# A minibinder against a MarR family transcriptional regulator

The target is a MarR family transcriptional regulator.

Target sequence: MYESERIVSHDHRHGDTSDHYGQSANPDSAAEIALILSRQLSVYMAASQAALAEKLGISLTELKALDLVQEFDALPTGQLGQLLGISWGGATALINRLEAAGYVQRGRHPLDRRVIVIRPVAERLRELDRARRAATEEVQFLSRQYDAQQLHIVQAFLAQYARTLRHDTLMWLQSRHGGMQDESL

Starting binder sequence: DDDDFEFSEEEIEEAKEYIERYVEKLKRRGDDKIAAQLAWLLSLNDSEFLAALLDYKDSGYFDFLILADDQ

Predicted structure:
Amino acid sequence: MYESERIVSHDHRHGDTSDHYGQSANPDSAAEIALILSRQLSVYMAASQAALAEKLGISLTELKALDLVQEFDALPTGQLGQLLGISWGGATALINRLEAAGYVQRGRHPLDRRVIVIRPVAERLRELDRARRAATEEVQFLSRQYDAQQLHIVQAFLAQYARTLRHDTLMWLQSRHGGMQDESL
Amino acid sequence: DDDDFEFSEEEIEEAKEYIERYVEKLKRRGDDKIAAQLAWLLSLNDSEFLAALLDYKDSGYFDFLILADDQ
Repeated sequence: MYESERIVSHDHRHGDTSDHYGQSANPDSAAEIALILSRQLSVYMAASQAALAEKLGISLTELKALDLVQEFDALPTGQLGQLLGISWGGATALINRLEAAGYVQRGRHPLDRRVIVIRPVAERLRELDRARRAATEEVQFLSRQYDAQQLHIVQAFLAQYARTLRHDTLMWLQSRHGGMQDESL
Repeated sequence: DDDDFEFSEEEIEEAKEYIERYVEKLKRRGDDKIAAQLAWLLSLNDSEFLAALLDYKDSGYFDFLILADDQ
């Protein structure tokens, strides 16, 4: 009964994870950064995008499409639908609305003229670009609390994290691109 | 043009400008090694540039950029 019950009671062991009691309440910086990136920023960036879409008079999905088109500069039409998680027909209708509003135009990929892509119309997207600059100015104001070395470290970490996410995204698109060719009937 | 196998002089310039913009994005993101690898394409004359582009053309246009992006 001695440690046999303590072996059974090792379901009661403390310290098997850092999240069960006070030990988990003292997060290291990496764990807190991960929570910030994975949830807090995701939630508030989504809310911020919804507010911007309302200000621009377009849907949130339309704003997300415009962001993707600007990020990729020459985004194949099928990949836009995949990135947005909508059907091919939904993506076509969305692109038609954005093109009619003058935000985007169909064209040919600069490196493969057989590929039809969606390209941003920079002059028409000036309002979105200005809204992003306002957020950039806020970051610059907040950054006054940090020295150059501290900001460089933050920049390097965020750039590396964004690169990882972009790589995963492109790999995912590649896997679906092969299947997309087979299923684009 | 009967086929898309050749780029006009204007189309070569557009392709190089696209690569230049992508190289600048990579530099801002801290991807200096990958940026240098892609910038090598810009150092080629037009015929060498097109030959390099054609080597990756049928492997997926995004695949070319992805290969240069990571590592």

Every structure and binding outcome here is computed, so treat each as a model's informed guess rather than a measurement.

## Helix 1 and the binder's C-terminal loop

Predicted affinity after p.Tyr18Phe + p.Ala68Arg stands far above that of the starting design. The starting binder cannot be placed reliably on the target, so there are no old contacts to compare. In the mutant, Phe18 on helix 1 lies against the target's Asp73, His109, Pro110 and Leu111. Arg68, in the C-terminal loop, forms a salt bridge with the target's Asp112, rests on Val115 and makes a backbone hydrogen bond to Gln79. A ring without a hydroxyl is easier to bury, and arginine complements aspartate, but we cannot divide the credit between them. This mutant becomes the current lead.

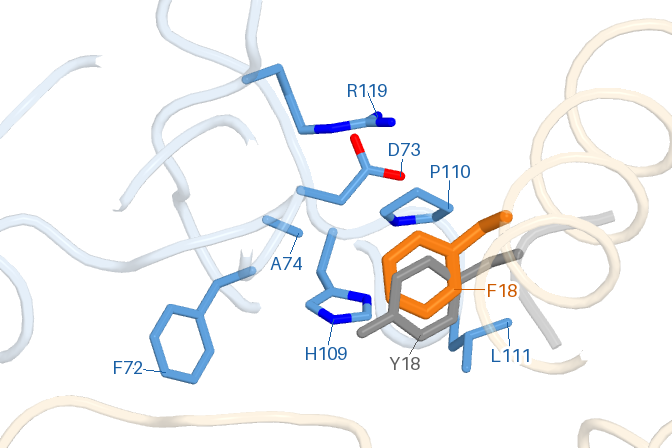
Position 18 in p.Tyr18Phe, with the old side chain gray, the new one orange and target residues blue, including Asp73, His109, Pro110 and Leu111. Dashes in these pictures mark polar contacts in a single prediction; a bond that most other predictions lack is treated as absent in the text.

Were the binder to take on p.Leu67Phe, the predicted result would be a loss of binding. Leu67, in the same loop, touches the target's Phe72 and Pro76. Phenylalanine keeps Pro76 and reaches Gln79 and Leu170, but gives up Phe72. Nearby, the binder's Asp69 loses its hold on the target's Gly78 and Gln79, while the binder's Arg29 leaves the target's Arg163. The larger ring probably unsettles the loop, and leucine stays.

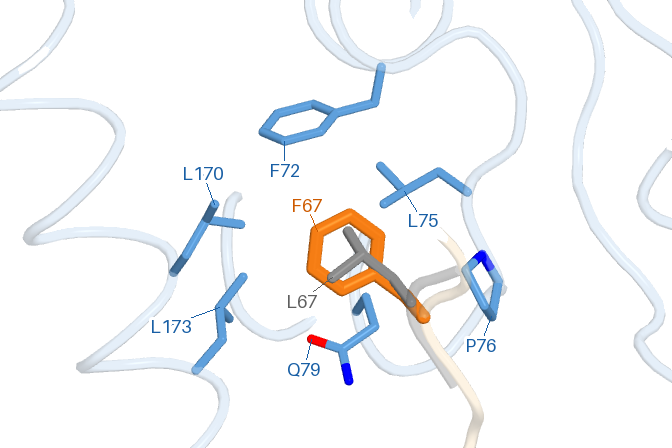
The p.Leu67Phe site with the target's Phe72, Pro76, Gln79 and Leu170.

For p.Ile66Val, the computed verdict is an impaired binder. Ile66, one step back along the loop, covers the target's His109, Leu111 and Val115, whereas valine, a carbon smaller, reaches only His109. The binder's Arg68 also slips off the target's Val115, and its Asp69 off Gly78. New contacts elsewhere, including a salt bridge from the binder's Asp31 to the target's Arg166, do not compensate. The patch seems to need isoleucine's reach, and the lead keeps it.

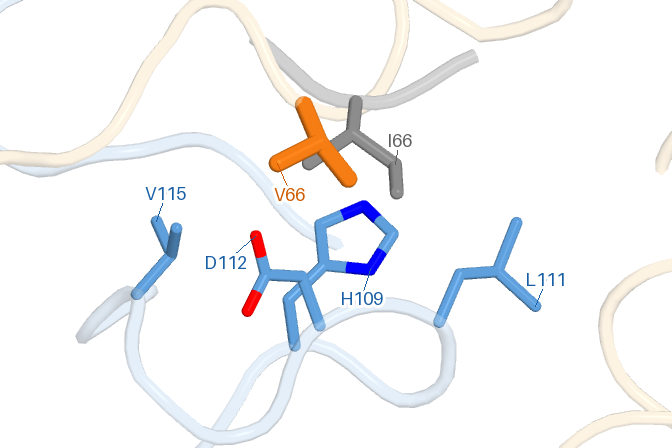
The p.Ile66Val site with the target's His109, Leu111 and Val115.

## Around the target's Glu71 and Asp73

Modelled affinity after p.Lys25Leu falls far below that of the current lead. Lys25, on helix 1, hydrogen-bonds to the backbone of the target's Glu71. Leucine's side chain cannot donate such a bond, and the model no longer finds a dependable placement for the binder. The lysine may help fix the helix in register, although without a trustworthy mutant structure that remains an inference. It is retained.

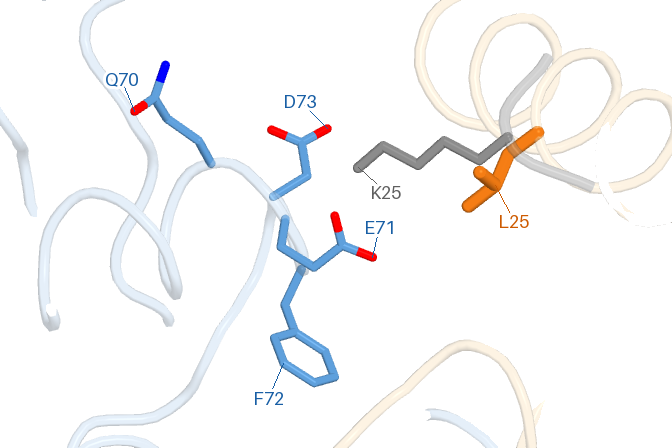
The p.Lys25Leu site with the target's Gln70, Glu71, Phe72 and Asp73.

With p.Tyr22Gln, we would expect an improvement in binding. Tyr22, a helical turn from Lys25, hydrogen-bonds to the target's Arg166. Glutamine bonds to the target's Asp73 instead, and the binder's Arg21 settles against that same aspartate. A flexible amide is a good donor for a carboxylate, so the gain may come from gathering polar contacts around Asp73 in this background. Gln22 joins the lead.

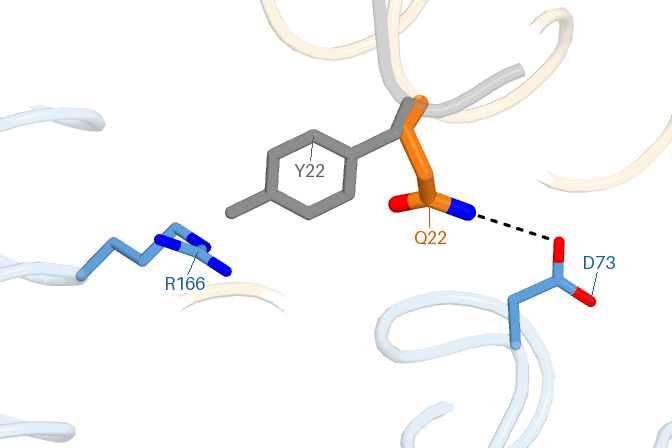
The p.Tyr22Gln site with the target's Asp73 and Arg166.

## The target loop from His109 to Val115

The p.Phe7Glu + p.Leu53Gln mutant is judged a weaker binder in the prediction. Phe7, in the N-terminal loop, lies against the target's Arg113, and Leu53, on helix 3, against the target's Leu111. Glu7 finds no lasting partner, while Gln53 only grazes the target's Pro110 and Leu111. Notice that an opposite charge near an arginine does not guarantee a salt bridge. Both mutations remove nonpolar contact and either could explain the loss, so neither is kept.

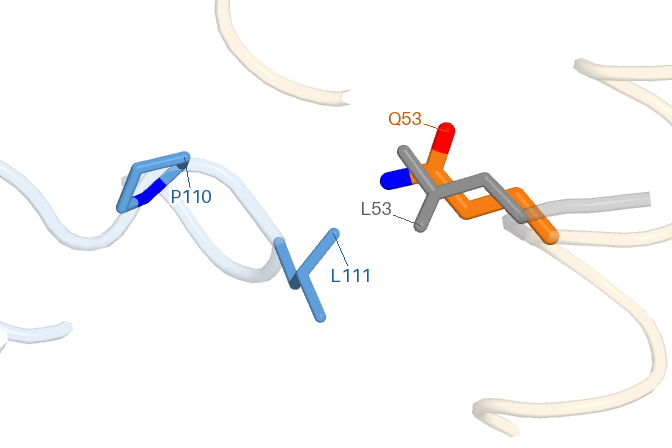
The p.Leu53Gln site with the target's Pro110 and Leu111.

Computed affinity after p.Lys57Arg rises above that of the current lead. Lys57, on helix 3, touches the target's Asp112 and forms a salt bridge with it, close to the like-charged Arg114. Arginine stays against Asp112 and now also touches Arg114, though the salt bridge is absent from this model. Its flat guanidinium group may provide enough extra surface to outweigh the repulsion. Arg57 is carried forward.

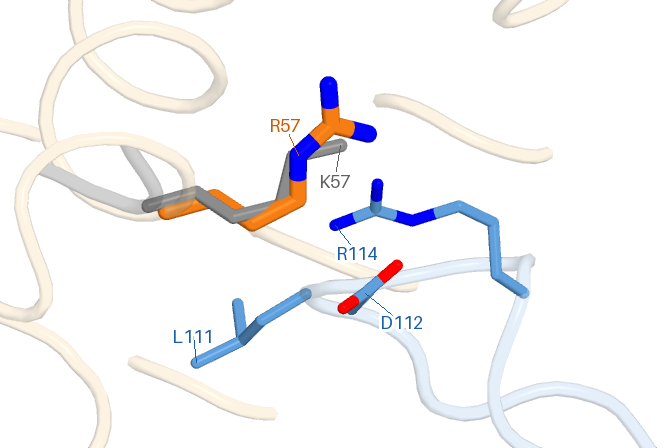
The p.Lys57Arg site with the target's Asp112 and Arg114.

## Facing Asp73 and the target helix bearing Arg163

Were the binder to acquire p.Arg21Trp + p.Phe64Ile, the model predicts a large loss of binding. Arg21, on helix 1, forms a salt bridge with the target's Asp73 despite the nearby Arg119, and tryptophan merely brushes both. Phe64, on helix 4, skims the target's Arg166 and Leu170, while isoleucine makes no persistent contact. The whole binder moves: its Lys25 takes over the bridge to Asp73, its Leu65 leaves the target's Leu111, and its Arg68 leaves Asp112 and Val115. Losing Arg21's charge is a plausible cause, but the mutations are not separated, and both are dropped.

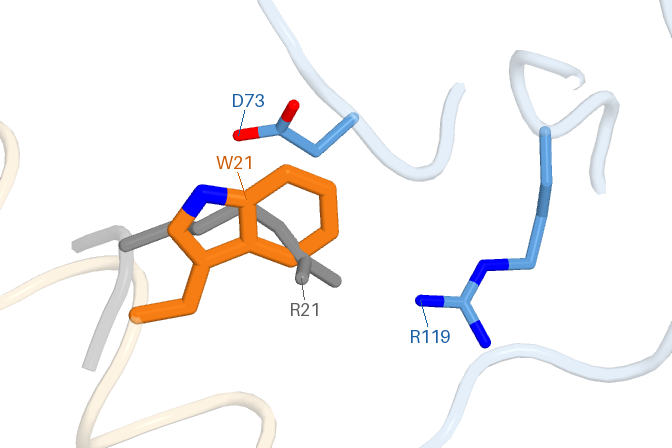
The p.Arg21Trp site with the target's Asp73 and Arg119.

The modelled verdict on p.Arg29Leu is an improved binder. Arg29, at the end of helix 1, has a salt bridge to the target's Glu71 but also presses against the positive Arg166. Leucine gives up both and lies along the target's Arg163. Backbone hydrogen bonds appear from the binder's Gly30 to Arg163 and from its Asp63 to the target's Gln174, and Arg57 now bridges to the target's Asp112. Relief of repulsion and a better local fit are apparently worth more than the sacrificed salt bridge. Leu29 enters the lead.

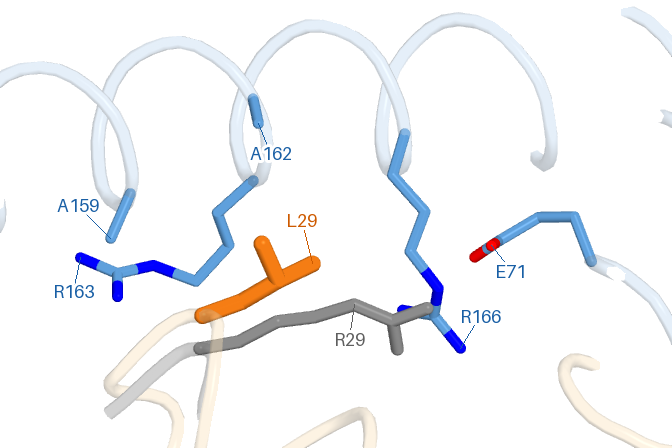
The p.Arg29Leu site with the target's Glu71, Ala162, Arg163 and Arg166.

## Along the target's Leu111, Arg113 and Arg163

Expected affinity after p.Phe7Trp + p.Gln37Phe stands above that of the current lead. Where Phe7 touches only the target's Arg113, tryptophan's broader ring spans Arg113 and Leu111. The binder's Arg57 also gains a hydrogen bond to the backbone of Leu111. Position 37, on helix 2, has no consistent target contact with either side chain. The contacts point toward Trp7, but an indirect contribution from Phe37 cannot be excluded. Both are carried forward.

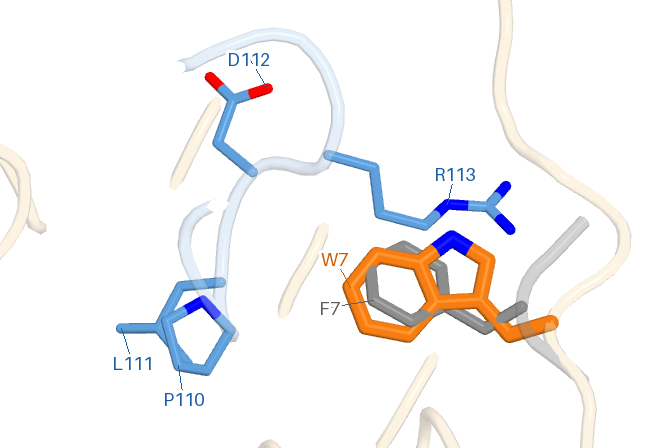
The p.Phe7Trp site with the target's Leu111 and Arg113.

Adopting p.Phe62Tyr would, by prediction, weaken binding. Phe62, on helix 4, has only a glancing contact with the target's Leu111, and tyrosine loses even that. The binder's Leu29 also loses a contact with the target's Ala162. These small changes do not really explain the result, and the lead keeps phenylalanine.

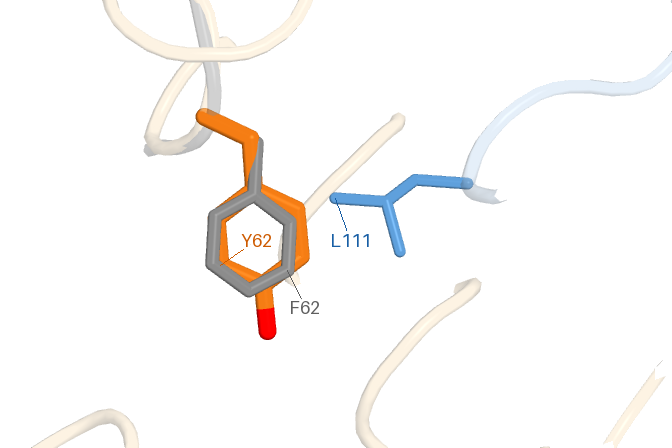
The p.Phe62Tyr site with the target's Leu111.

For p.Asp31Tyr, the computed verdict is a roughly equivalent binder. Asp31, in the loop after helix 1, touches the target's Arg163. Tyrosine lies against both Arg163 and Arg166, hydrogen-bonding to the backbone of the first and also to the second. However, the binder's Leu29 loses the target's Ala162 and Arg163, and Asp63 loses its bond to the target's Gln174. Gains and losses seem to cancel, which is why you should look beyond the mutated residue. Asp31 remains.

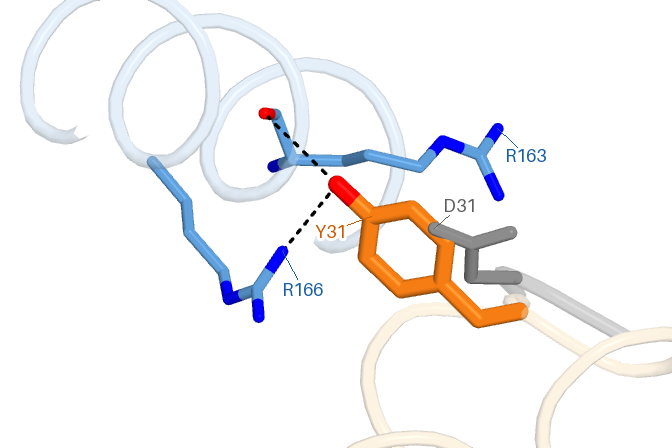
The p.Asp31Tyr site with the target's Arg163 and Arg166.

Predicted affinity after p.Trp7Gln drops below that of the current lead. Glutamine holds neither of tryptophan's target partners, Leu111 and Arg113, and the binder's Arg57 loses its bond to the Leu111 backbone. This single mutation shows that position 7 matters in the model, though it does not compare tryptophan with phenylalanine. Together with the failure of Glu7 to make contact, it suggests that an aromatic face suits this surface. Trp7 stays.

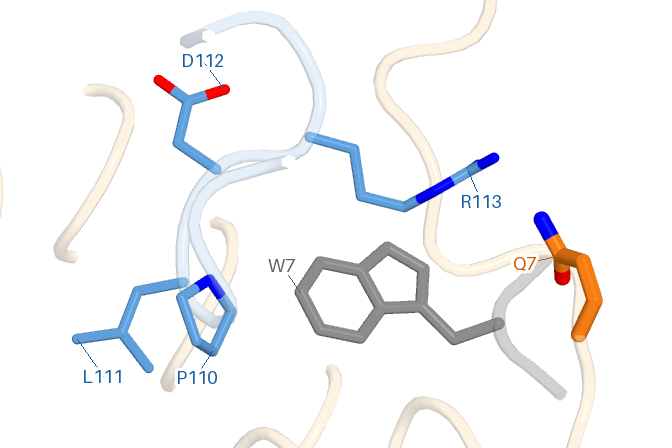
The p.Trp7Gln site with the target's Leu111 and Arg113.

## Helices 1, 3 and 4 and the C-terminal loop

Were the binder to take on p.Gln22Tyr + p.Leu53Met, we would expect essentially no change in binding. The restored Tyr22 trades the hydrogen bond to the target's Asp73 for bonding and packing with Arg166, while Met53 touches the target's Leu111 as leucine does. The binder's Arg21, Lys25 and Leu67 loosen from the target's Asp73, Gln70 and Gln79, respectively. Glutamine's earlier advantage may depend on its surroundings, which then included Arg29, or methionine may be offsetting a loss. The lead is unchanged.

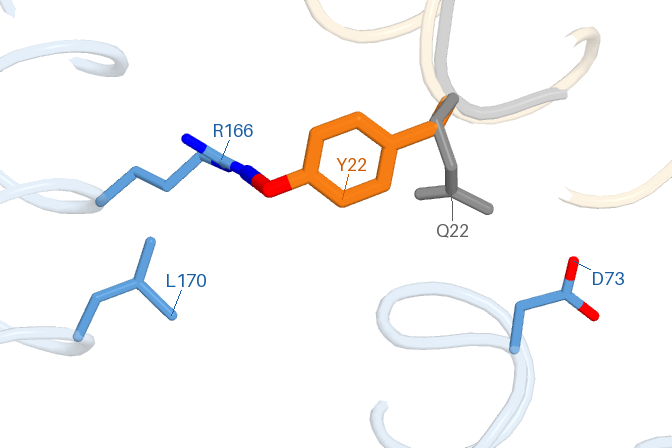
The p.Gln22Tyr site with the target's Asp73, Arg166 and Leu170.

The p.Leu65Glu + p.Asp69Gln mutant is modelled as a severely impaired binder. Leu65, on helix 4, rests on the target's Leu111 and makes a backbone hydrogen bond to His109. Asp69, in the C-terminal loop, sits by the target's Pro76 and bonds to the backbone of Gly78 and Gln79 at the start of a helix, a classic place for aspartate. In the mutant, the binder is repositioned. Glu65 meets the target's Arg166 and Leu170, Gln69 has no stable partner, and the binder's Gln22, Lys25 and Arg57 lose hydrogen bonds. Either mutation could have removed an anchor, and neither is kept.

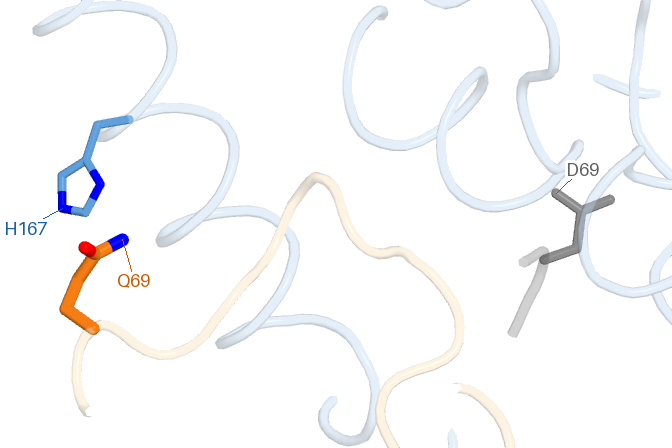
The p.Asp69Gln site, with the old binder overlaid on the new pose and the target's His167 drawn.

Computed affinity after p.Asp58Asn is about level with that of the current lead. Both side chains, on helix 3, sit at the edge of contact with the target's Arg114. The binder's Asp70 picks up the target's His177, while Asp63 loses its bond to the target's Gln174. The charge at position 58 seems to contribute little, and the mutation is not adopted.

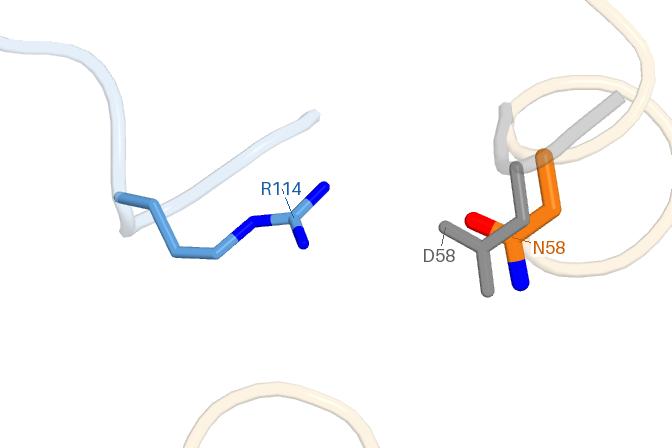
The p.Asp58Asn site with the target's Arg114.

## What the target asks of a binder

The best design carries p.Phe7Trp + p.Tyr18Phe + p.Tyr22Gln + p.Arg29Leu + p.Gln37Phe + p.Lys57Arg + p.Ala68Arg. It has a confidently modelled interface and is predicted to bind far better than the starting design.

Final binder sequence: DDDDFEWSEEEIEEAKEFIERQVEKLKRLGDDKIAAFLAWLLSLNDSEFLAALLDYRDSGYFDFLILRDDQ

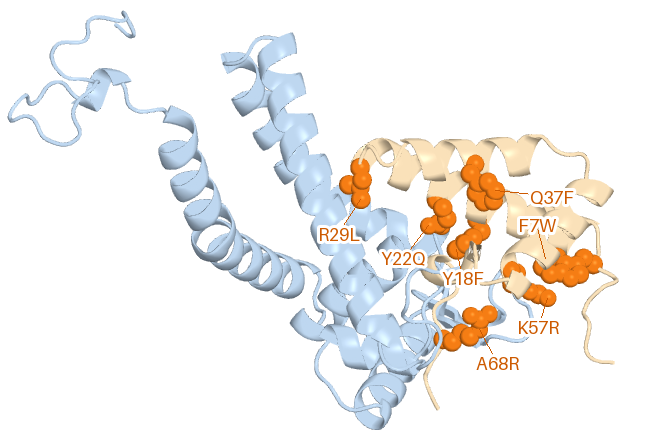
The final complex, with the target pale blue, the binder pale orange and side chains that differ from the start shown as orange spheres.

The predictions favor a nonpolar cradle around the target's Leu111, built from the binder's Trp7, Phe18, Ile19, Leu53, Leu65 and Ile66. Position 7 prefers an aromatic ring, position 66 prefers isoleucine to valine, and methionine may be tolerated at 53.

Around that core, the favored design matches charges and hydrogen-bond partners. The binder's Arg57 and Arg68 meet the target's Asp112, Arg21 and Gln22 meet Asp73, and Lys25 bonds to the backbone of Gln70 and Glu71. The binder's Glu11 and Glu14 pair with the target's Arg113 and Arg119, though neither was varied. Leu67 and Asp69 seat the binder's C-terminal loop by the target's Pro76, Gly78 and Gln79, and leucine at 29 suits the arginine-rich target helix. The substitutions tried at 31 and 58 make little predicted difference.

The predictions argue against leucine at 25, arginine at 29, tyrosine at 62, phenylalanine at 67 and polar replacements in the cradle. On the weaker evidence of paired mutations, they also favor leaving Arg21, Phe64 and Asp69 alone.